The chemical problem on this C40 family peptidase from Actinospicaceae is how to cover exposed hydrophobic side chains while accommodating the lysines and backbone polar groups among them. The site runs across strands, with helices and loops at its edges, and the binder is a helical miniprotein of 79 residues. All structures and effects on binding here come from computation and have not been tested by experiment.

Target sequence: MITAGAGVAGSSEASAGVRAHHHHARTARHHHHHHEAMVERRPARRPTIVLQPPPSSTSTRGRIALDFAIRQIGKPYVYGGAGPDSYDCSGLTQRAWRAAGVRIPRTTWEQARFGAPVSLDRIQPGDLVIFYADASHVGLYAGDGKVVVAPHQGTYVTVQLMKWMPVHTVRRPG

Starting binder: MKELEKKFQDILKRPNYIKDFFKYLKTEQGKKYPKAYKEVKKAFKEVEKFYEKVGIDENHPAYLTLVTMLMKKFLRKIR

In silico complex, binder last:
């Protein structure tokens, strides 16, 4: 079990001394180009390789939130952190959804009751995944059973498998 | 159990901690707990593929977090 809510305030922000810097979200995700007999003499429409149905406004905002969270990978966990330099779990999700133009509550418990409930079989990128029966941890769904999370003191924003932690509820803010 | 956790924590301090973690896990623990070893290795590969797609390499701090979480997962599975 990945321990949620075990985060302690006061990450060491230790710059780690590593030479690698954080990298940003990729511009393409499994993008495949194709199908347009109807490429009318207008600018060729890039094939819409959709990993999710467009145009879902919730999906679109969720993708924006997820892309933001991916750009935070490698930033330290700090209890109470809400960006730009450090995050706790619900601070990361809050800041990510703010980048998508949606205000969500600060705490994990409030986020567990915010937005529309989503069944696991309808989960989409950017959905809030609240973990543990006490709703003590949250991450952003990244597709393919993965979440972007700020786990706890001594760690950094990272990707984990959703199945490592018991899911309490899934919420779609906007 | 505490002895094993301390060994993992020592490994995580090394510059080549990823290689050393999996070497230790495969050789010293894999015979005792092959299912847990395979599960942890598979999880690492899945996240590694995601990181490669978004431009995150093994020098990135996210890898330390990943291996730390895999250590904790392994310890829980063999409990």
């Amino acid at each position: 079990m990945i321990t949620a809510g075990a985060g302690v305030a006061g990450s060491s922000e230790a710059s780690a001394g590593v030479r690698a810097h954080h990298h940003h979200a990729r511009t393409a995700r499994h993008h495949h180009h194709h199908h347009e007999a109807m490429v009318e003499r207008r600018p060729a429409r890039r094939p819409t390789i959709v990993l999710q149905p467009p145009p879902s406004s919730t999906s679109t905002r969720g993708r924006i939130a997820l892309d933001f969270a991916i750009r935070q990978i490698g930033k330290p966990y700090v209890y109470g952190g809400a960006g730009p330099d450090s995050y706790d779990c619900s601070g990361l999700t809050q800041r990510a959804w703010r980048a998508a133009g949606v205000r969500i509550p600060r705490t994990t418990w409030e986020q567990a009751r915010f937005g529309a409930p989503v069944s696991l079989d309808r989960i989409q990128p950017g959905d809030l995944v609240i973990f543990y029966a006490d709703a003590s941890h949250v991450g952003l769904y990244a597709g393919d059973g993965k979440v972007v999370v700020a786990p706890h003191q001594g760690t950094y924003v990272t990707v984990q498998l959703m199945k490592w932690m018991p899911v309490h509820t899934v919420r779609r803010p906007g | 159990m505490k002895e094993l956790e301390k060994k993992f924590q020592d490994i995580l301090k090394r510059p080549n901690y990823i290689k050393d973690f999996f070497k230790y896990l495969k050789t010293e623990q894999g015979k005792k707990y092959p299912k847990a070893y395979k599960e942890v290795k598979k999880a690492f590969k899945e996240v590694e593929k995601f990181y490669e797609k978004v431009g995150i390499d093994e020098n990135h701090p996210a890898y330390l977090t990943l291996v730390t979480m895999l250590m904790k997962k392994f310890l829980r599975k063999i409990r």

Initially, the binder's third helix lays Val47, Phe50 and Tyr51 against target Val159, while its fourth helix reaches from target Tyr156 to Trp164. Each variant is built on, and compared with, the best design so far, called the template. Mutations are always in the binder.

With Phe50 to Glu, Val54 to Glu, Met69 to Gln and Arg76 to Leu installed, the binder is predicted to be far inferior. No reliable binding arrangement emerges. In the template, Phe50 rests against target Ile70, Ala142, Lys146 and Val159, and Val54 also covers Ile70. Placing carboxylates on this largely greasy patch is plausibly costly, although the other mutations may contribute.

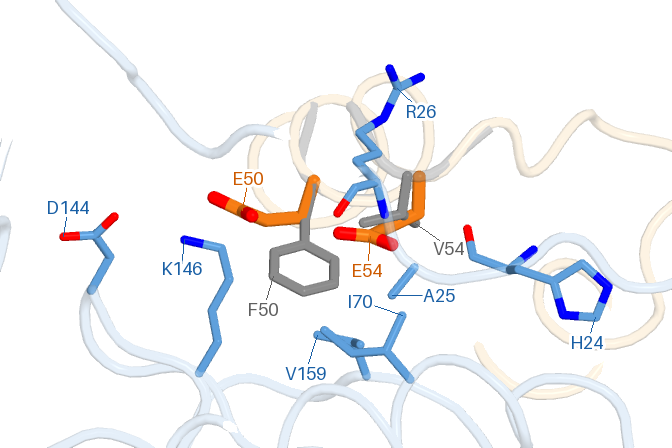
Phe50 to Glu and Val54 to Glu, overlaid on the template's pose near target Ile70, Lys146 and Val159, with old side chains gray, new ones orange and target residues blue. Only one of the repeated predictions is pictured each time, with dashes for its possible hydrogen bonds; the text counts only contacts that most of the models share.

My read on Thr27 to Glu with Ala43 to Asp is a large predicted gain in affinity. Ala43 simply touches target Leu161 and Trp164. Asp43 keeps those contacts and adds a salt bridge to target Lys163 and a hydrogen bond to Trp164, as the binder adopts a different pose. Position 27 has no lasting contact either way, so Asp43 is the likelier cause. This variant becomes the template.

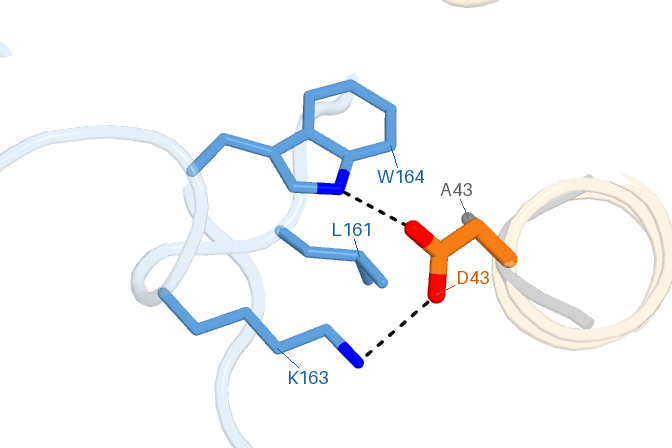
Ala43 to Asp beside target Leu161, Lys163 and Trp164.

Consider Tyr51 to Phe with Met69 to Ala, a pair expected to hurt binding. Without its hydroxyl, residue 51 loses hydrogen bonds to target Thr158 and the Val159 backbone, and it leaves target Ile73. Met69 lies against target Pro151 and Gln160, whereas Ala69 only grazes Gln160 and Trp164. The pose also changes, so neither mutation can take the blame alone.

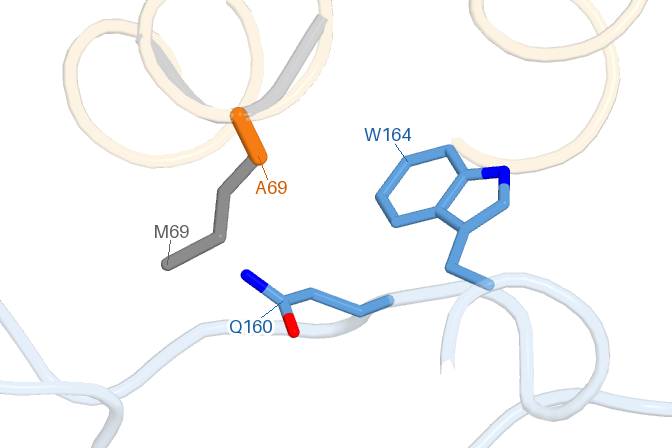
Met69 to Ala near target Gln160 and Trp164, with the template overlaid on the new pose.

Phe50 to Leu and Met69 to Gly together greatly weaken modeled binding. The variant finds no convincing pose. Leucine is hydrophobic but may not fill the space that the ring occupies between target Ile70 and Val159. Glycine removes the side chain that meets target Pro151 and Gln160, and it tends to destabilize helices.

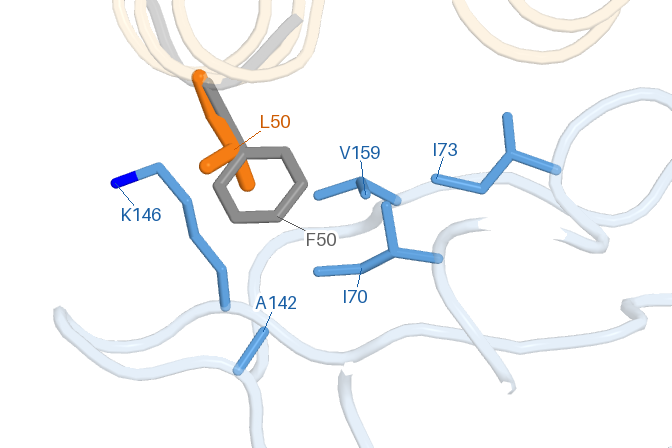
Phe50 to Leu, overlaid on the template's pose among target Ile70, Ile73, Ala142, Lys146 and Val159.

On this prediction, Tyr51 to Ser, Ala62 to Arg, Met69 to Leu and Leu70 to Ser would make binding much weaker. Again the pose is uncertain. The serines remove bulk that covers target Val159 and Trp164, and arginine may crowd the spot near target Thr158 where alanine sits. Any of these could matter.

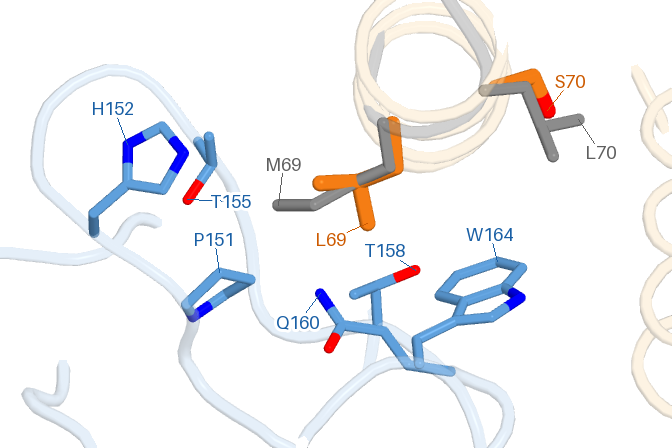
Met69 to Leu and Leu70 to Ser, overlaid on the template's pose near target Pro151, Gln160 and Trp164.

With Glu46 to Asp and Met69 to Phe in place, the binder should be roughly equivalent. In a different pose, Asp46 retains the salt bridge to target Lys146 but no longer reaches Leu161. Phe69 gives up target Pro151 and merely brushes Gln160 and Trp164. This suggests some tolerance at both positions, and the template stays.

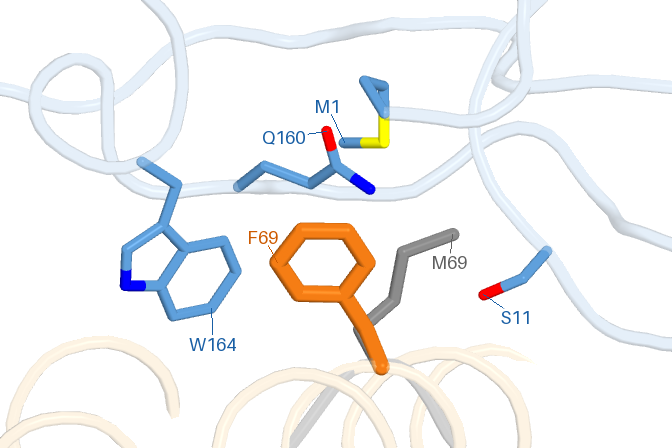
Met69 to Phe near target Gln160 and Trp164, with the template overlaid on the new pose.

For Arg14 to Met, Glu48 to Lys, Thr65 to Glu and Lys73 to Glu, my read is a probable gain in affinity. Positions 14 and 48 make no steady contact with the target. Glu65 lies along target Thr155, Tyr156 and Thr158 but lacks threonine's hydrogen bond to the Tyr156 backbone, while Glu73 leans on target Trp164 as lysine does. The pose changes, and the contacts do not explain the gain. All four mutations enter the template.

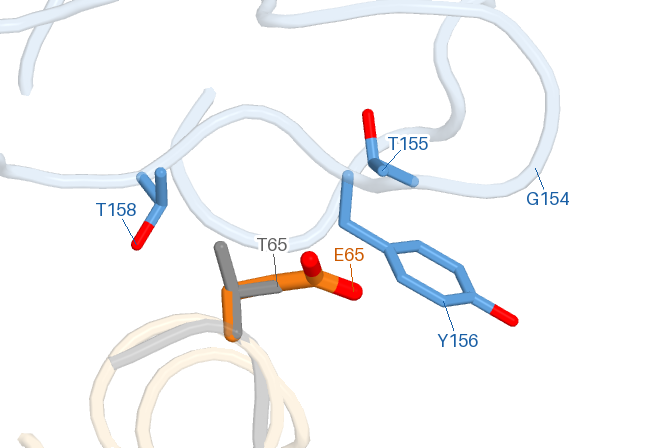
Thr65 to Glu beside target Thr155, Tyr156 and Thr158, with the previous template overlaid on the new pose.

Take Asp43 to Gln, Ala62 to Val, Glu65 to Ile and Leu66 to Pro, which are predicted to hurt binding severely. Gln43 still hydrogen-bonds to target Trp164 but loses the Lys163 salt bridge, and the shifted pose also separates Glu46 from target Lys146. Val62, Ile65 and Pro66 gain packing against the target, apparently without compensating. Proline, which lacks a backbone NH, may also distort the fourth helix.

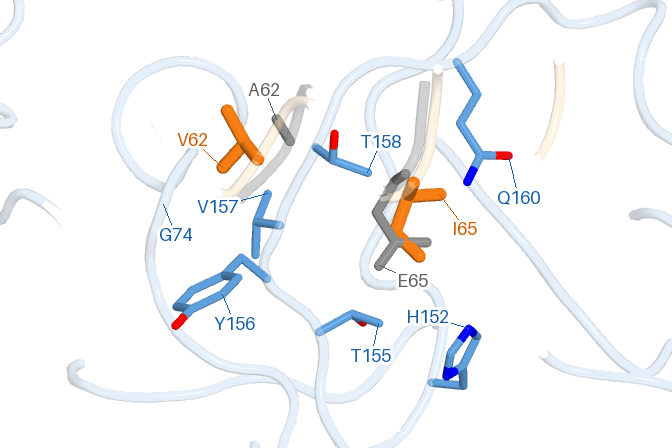
Glu65 to Ile and Ala62 to Val near target Tyr156, Thr158 and Gln160, with the template overlaid on the new pose.

Asp43 to Tyr with Glu46 to Asp sharply weakens predicted binding. Tyr43 adds contact with target Gln160 and a hydrogen bond to the Leu161 backbone, but forfeits the Lys163 salt bridge and the hydrogen bond to Trp164. Asp46 still pairs with target Lys146 and was tolerated earlier, so suspicion falls on position 43.

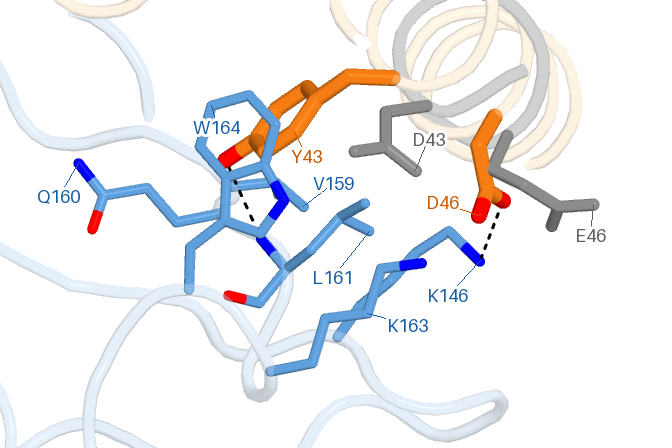
Asp43 to Tyr and Glu46 to Asp near target Lys146, Leu161, Lys163 and Trp164.

On this prediction, Lys42 to Glu, Tyr51 to Phe and Glu65 to Ser would make binding stronger. Ser65 restores the hydrogen bond to the target's Tyr156 backbone. As the pose shifts, the backbone of Ala62 bonds to target Thr158 and Met69 reaches target Pro151, so a small residue at 65 may let the helix settle better. Phe51 stays on target Val159 without tyrosine's hydrogen bonds, which appear dispensable here. Position 42 makes no regular contact. All three mutations are carried forward.

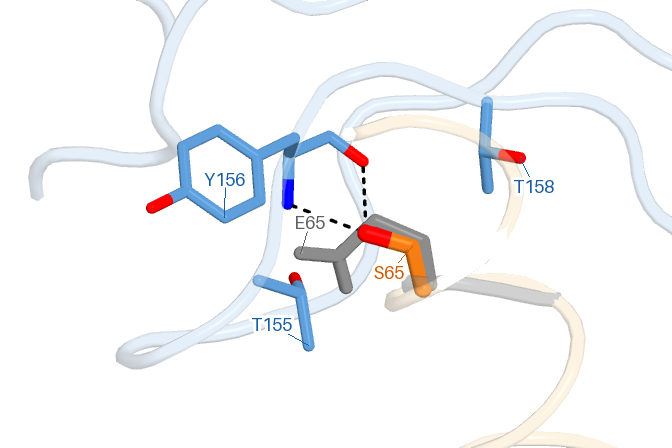
Glu65 to Ser beside target Thr155, Tyr156 and Thr158, with the previous template overlaid on the new pose.

With Glu46 to Gln and Arg76 to Glu installed, the modeled binder is far inferior. Gln46 still touches target Leu161, but its neutral amide cannot form the salt bridge to Lys146. Since residue 76 has no steady target contact before or after, the lost charge pair is the more direct explanation.

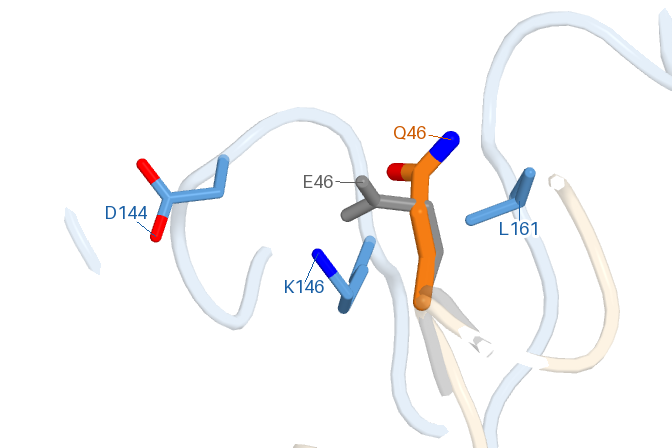
Glu46 to Gln near target Asp144, Lys146 and Leu161.

I read Glu46 to Gln with Ser65 to Tyr as a large predicted loss in affinity. The salt bridge to target Lys146 disappears again. Tyr65 gains packing and a hydrogen bond to target Gln160, but loses serine's bond to the Tyr156 backbone. Meanwhile Ala62 leaves target Thr158 and Met69 leaves Pro151, suggesting that the ring displaces its neighbors.

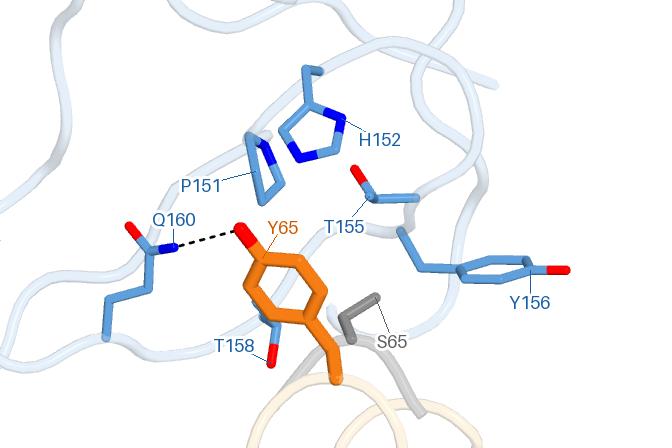
Ser65 to Tyr among target Pro151, Thr155, Tyr156, Thr158 and Gln160.

Turn to His60 to Leu, Leu70 to Val and Lys72 to Thr, which are expected to hurt binding. Leu60 loses histidine's contact with target Ile73. Thr72 loses lysine's hydrogen bond and packing with target His152, only skimming target Ala16 and Gly17. Val70 still meets target Trp164, so the losses at 60 and 72 seem the likelier causes.

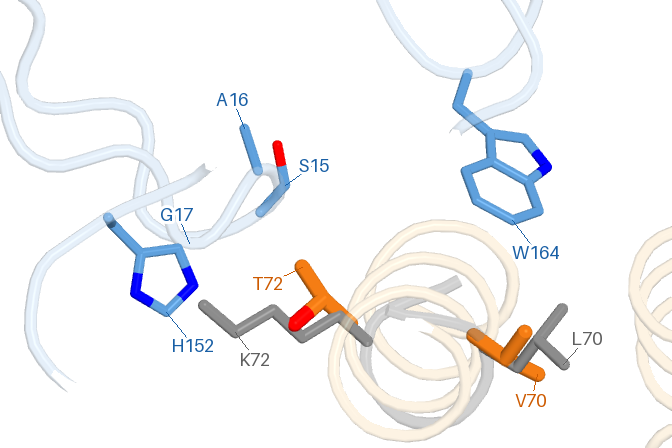
Lys72 to Thr and Leu70 to Val near target Ala16, Gly17, His152 and Trp164.

The combination of Asp43 to Glu, Met69 to Leu, Glu73 to Met and Arg79 to Trp weakens computed binding. Glu43 hydrogen-bonds to target Trp164 and the Leu161 backbone, yet misses the Lys163 salt bridge despite its charge, so side-chain length probably matters too. Leu69 loses target His152 and Trp164, Met73 stays on Trp164, and residue 79 remains without a steady partner.

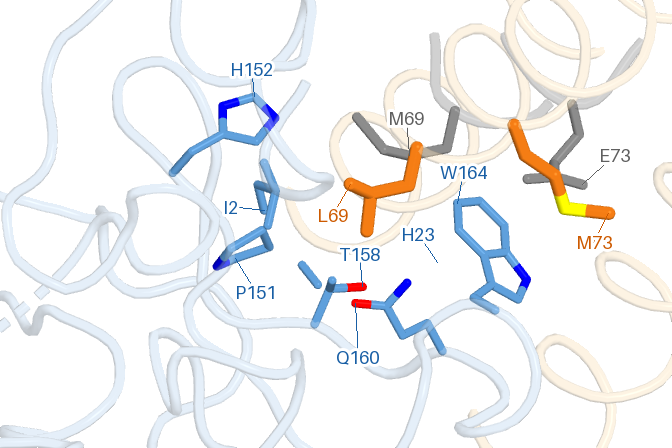
Met69 to Leu and Glu73 to Met near target Pro151, His152, Gln160 and Trp164.

On this prediction, Met69 to Ala and Glu73 to Gln would leave binding about the same. Ala69 gives up target Pro151, His152 and Gln160, keeping only Trp164, which residue 73 also continues to touch. Methionine's broad contacts therefore seem to contribute less than their extent suggests, unless Gln73 compensates. The template is retained.

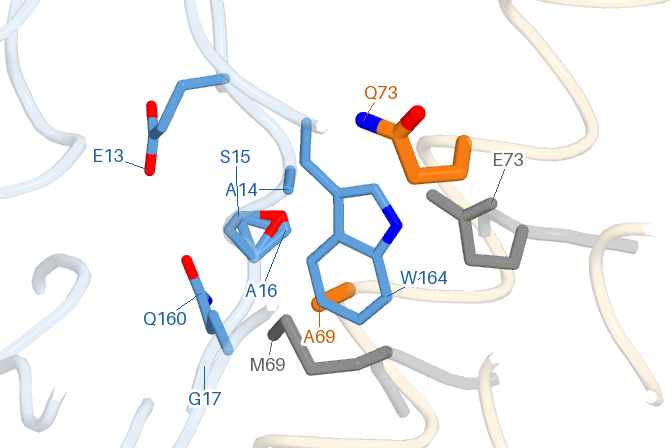
Met69 to Ala and Glu73 to Gln near target Gln160 and Trp164.

With Asp43 to Tyr and Glu73 to Arg installed, the binder is expected to be far inferior. Tyr43 again trades the Lys163 salt bridge and Trp164 hydrogen bond for contacts with target Gln160 and the Leu161 backbone. Arg73 stays against Trp164, but Met69 and Leu70 slip off it. Both Tyr43 variants fare badly, which points to the loss of aspartate.

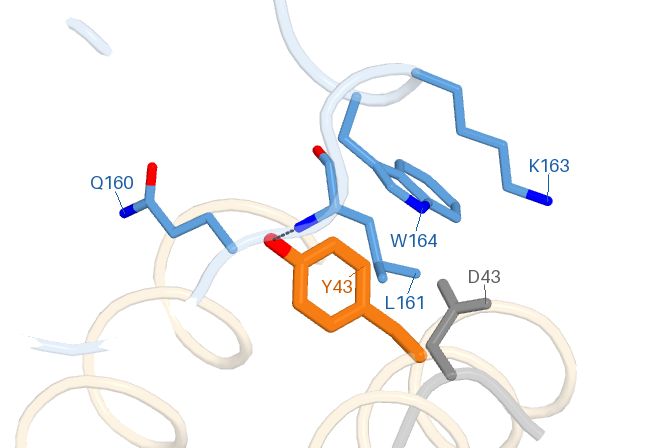
Asp43 to Tyr beside target Gln160, Leu161, Lys163 and Trp164.

The best design overall is the template that acquired Glu42, Phe51 and Ser65, and it also carries Met14, Glu27, Asp43, Lys48 and Glu73. It is predicted to bind far better than the starting binder, with a confidently modeled interface.

Final binder: MKELEKKFQDILKMPNYIKDFFKYLKEEQGKKYPKAYKEVKEDFKEVKKFFEKVGIDENHPAYLSLVTMLMKEFLRKIR

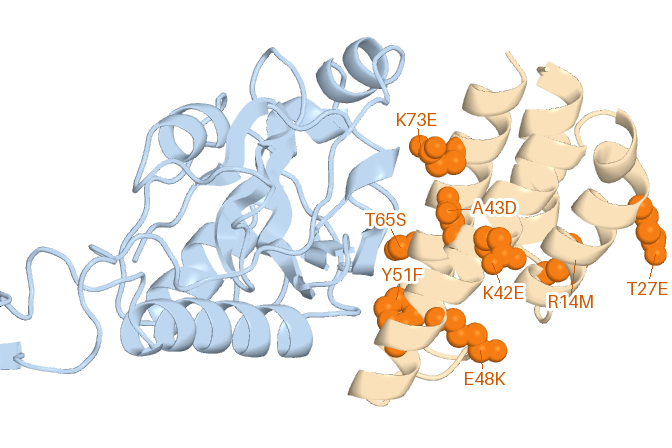
The final complex, with the target pale blue, the binder pale orange and side chains that differ from the start as orange spheres.

For this target, the predictions favor a hydrophobic center flanked by well-placed acids. Binder position 43 is best served by aspartate, which engages target Lys163 and Trp164, and position 46 by glutamate or aspartate facing target Lys146. Between the target's Ile70 and Val159, the favored residues are Phe50 and Val54, with Val47 and an aromatic residue at 51 further covering Val159.

Along the fourth helix, the models favor small residues at 62 and 65, with serine at 65 bonding to the target's Tyr156 backbone. Leu66 and Leu70 cover target Trp164, while His60 and Lys72 appear worth keeping for target Ile73 and His152. Positions 69 and 73 allow some variation. Because mutations come in groups, these assignments are inferences, but the predictions argue against neutralizing the acids at 43 and 46, shrinking or charging the hydrophobic center, putting a bulky ring at 65, and introducing proline or glycine into the fourth helix.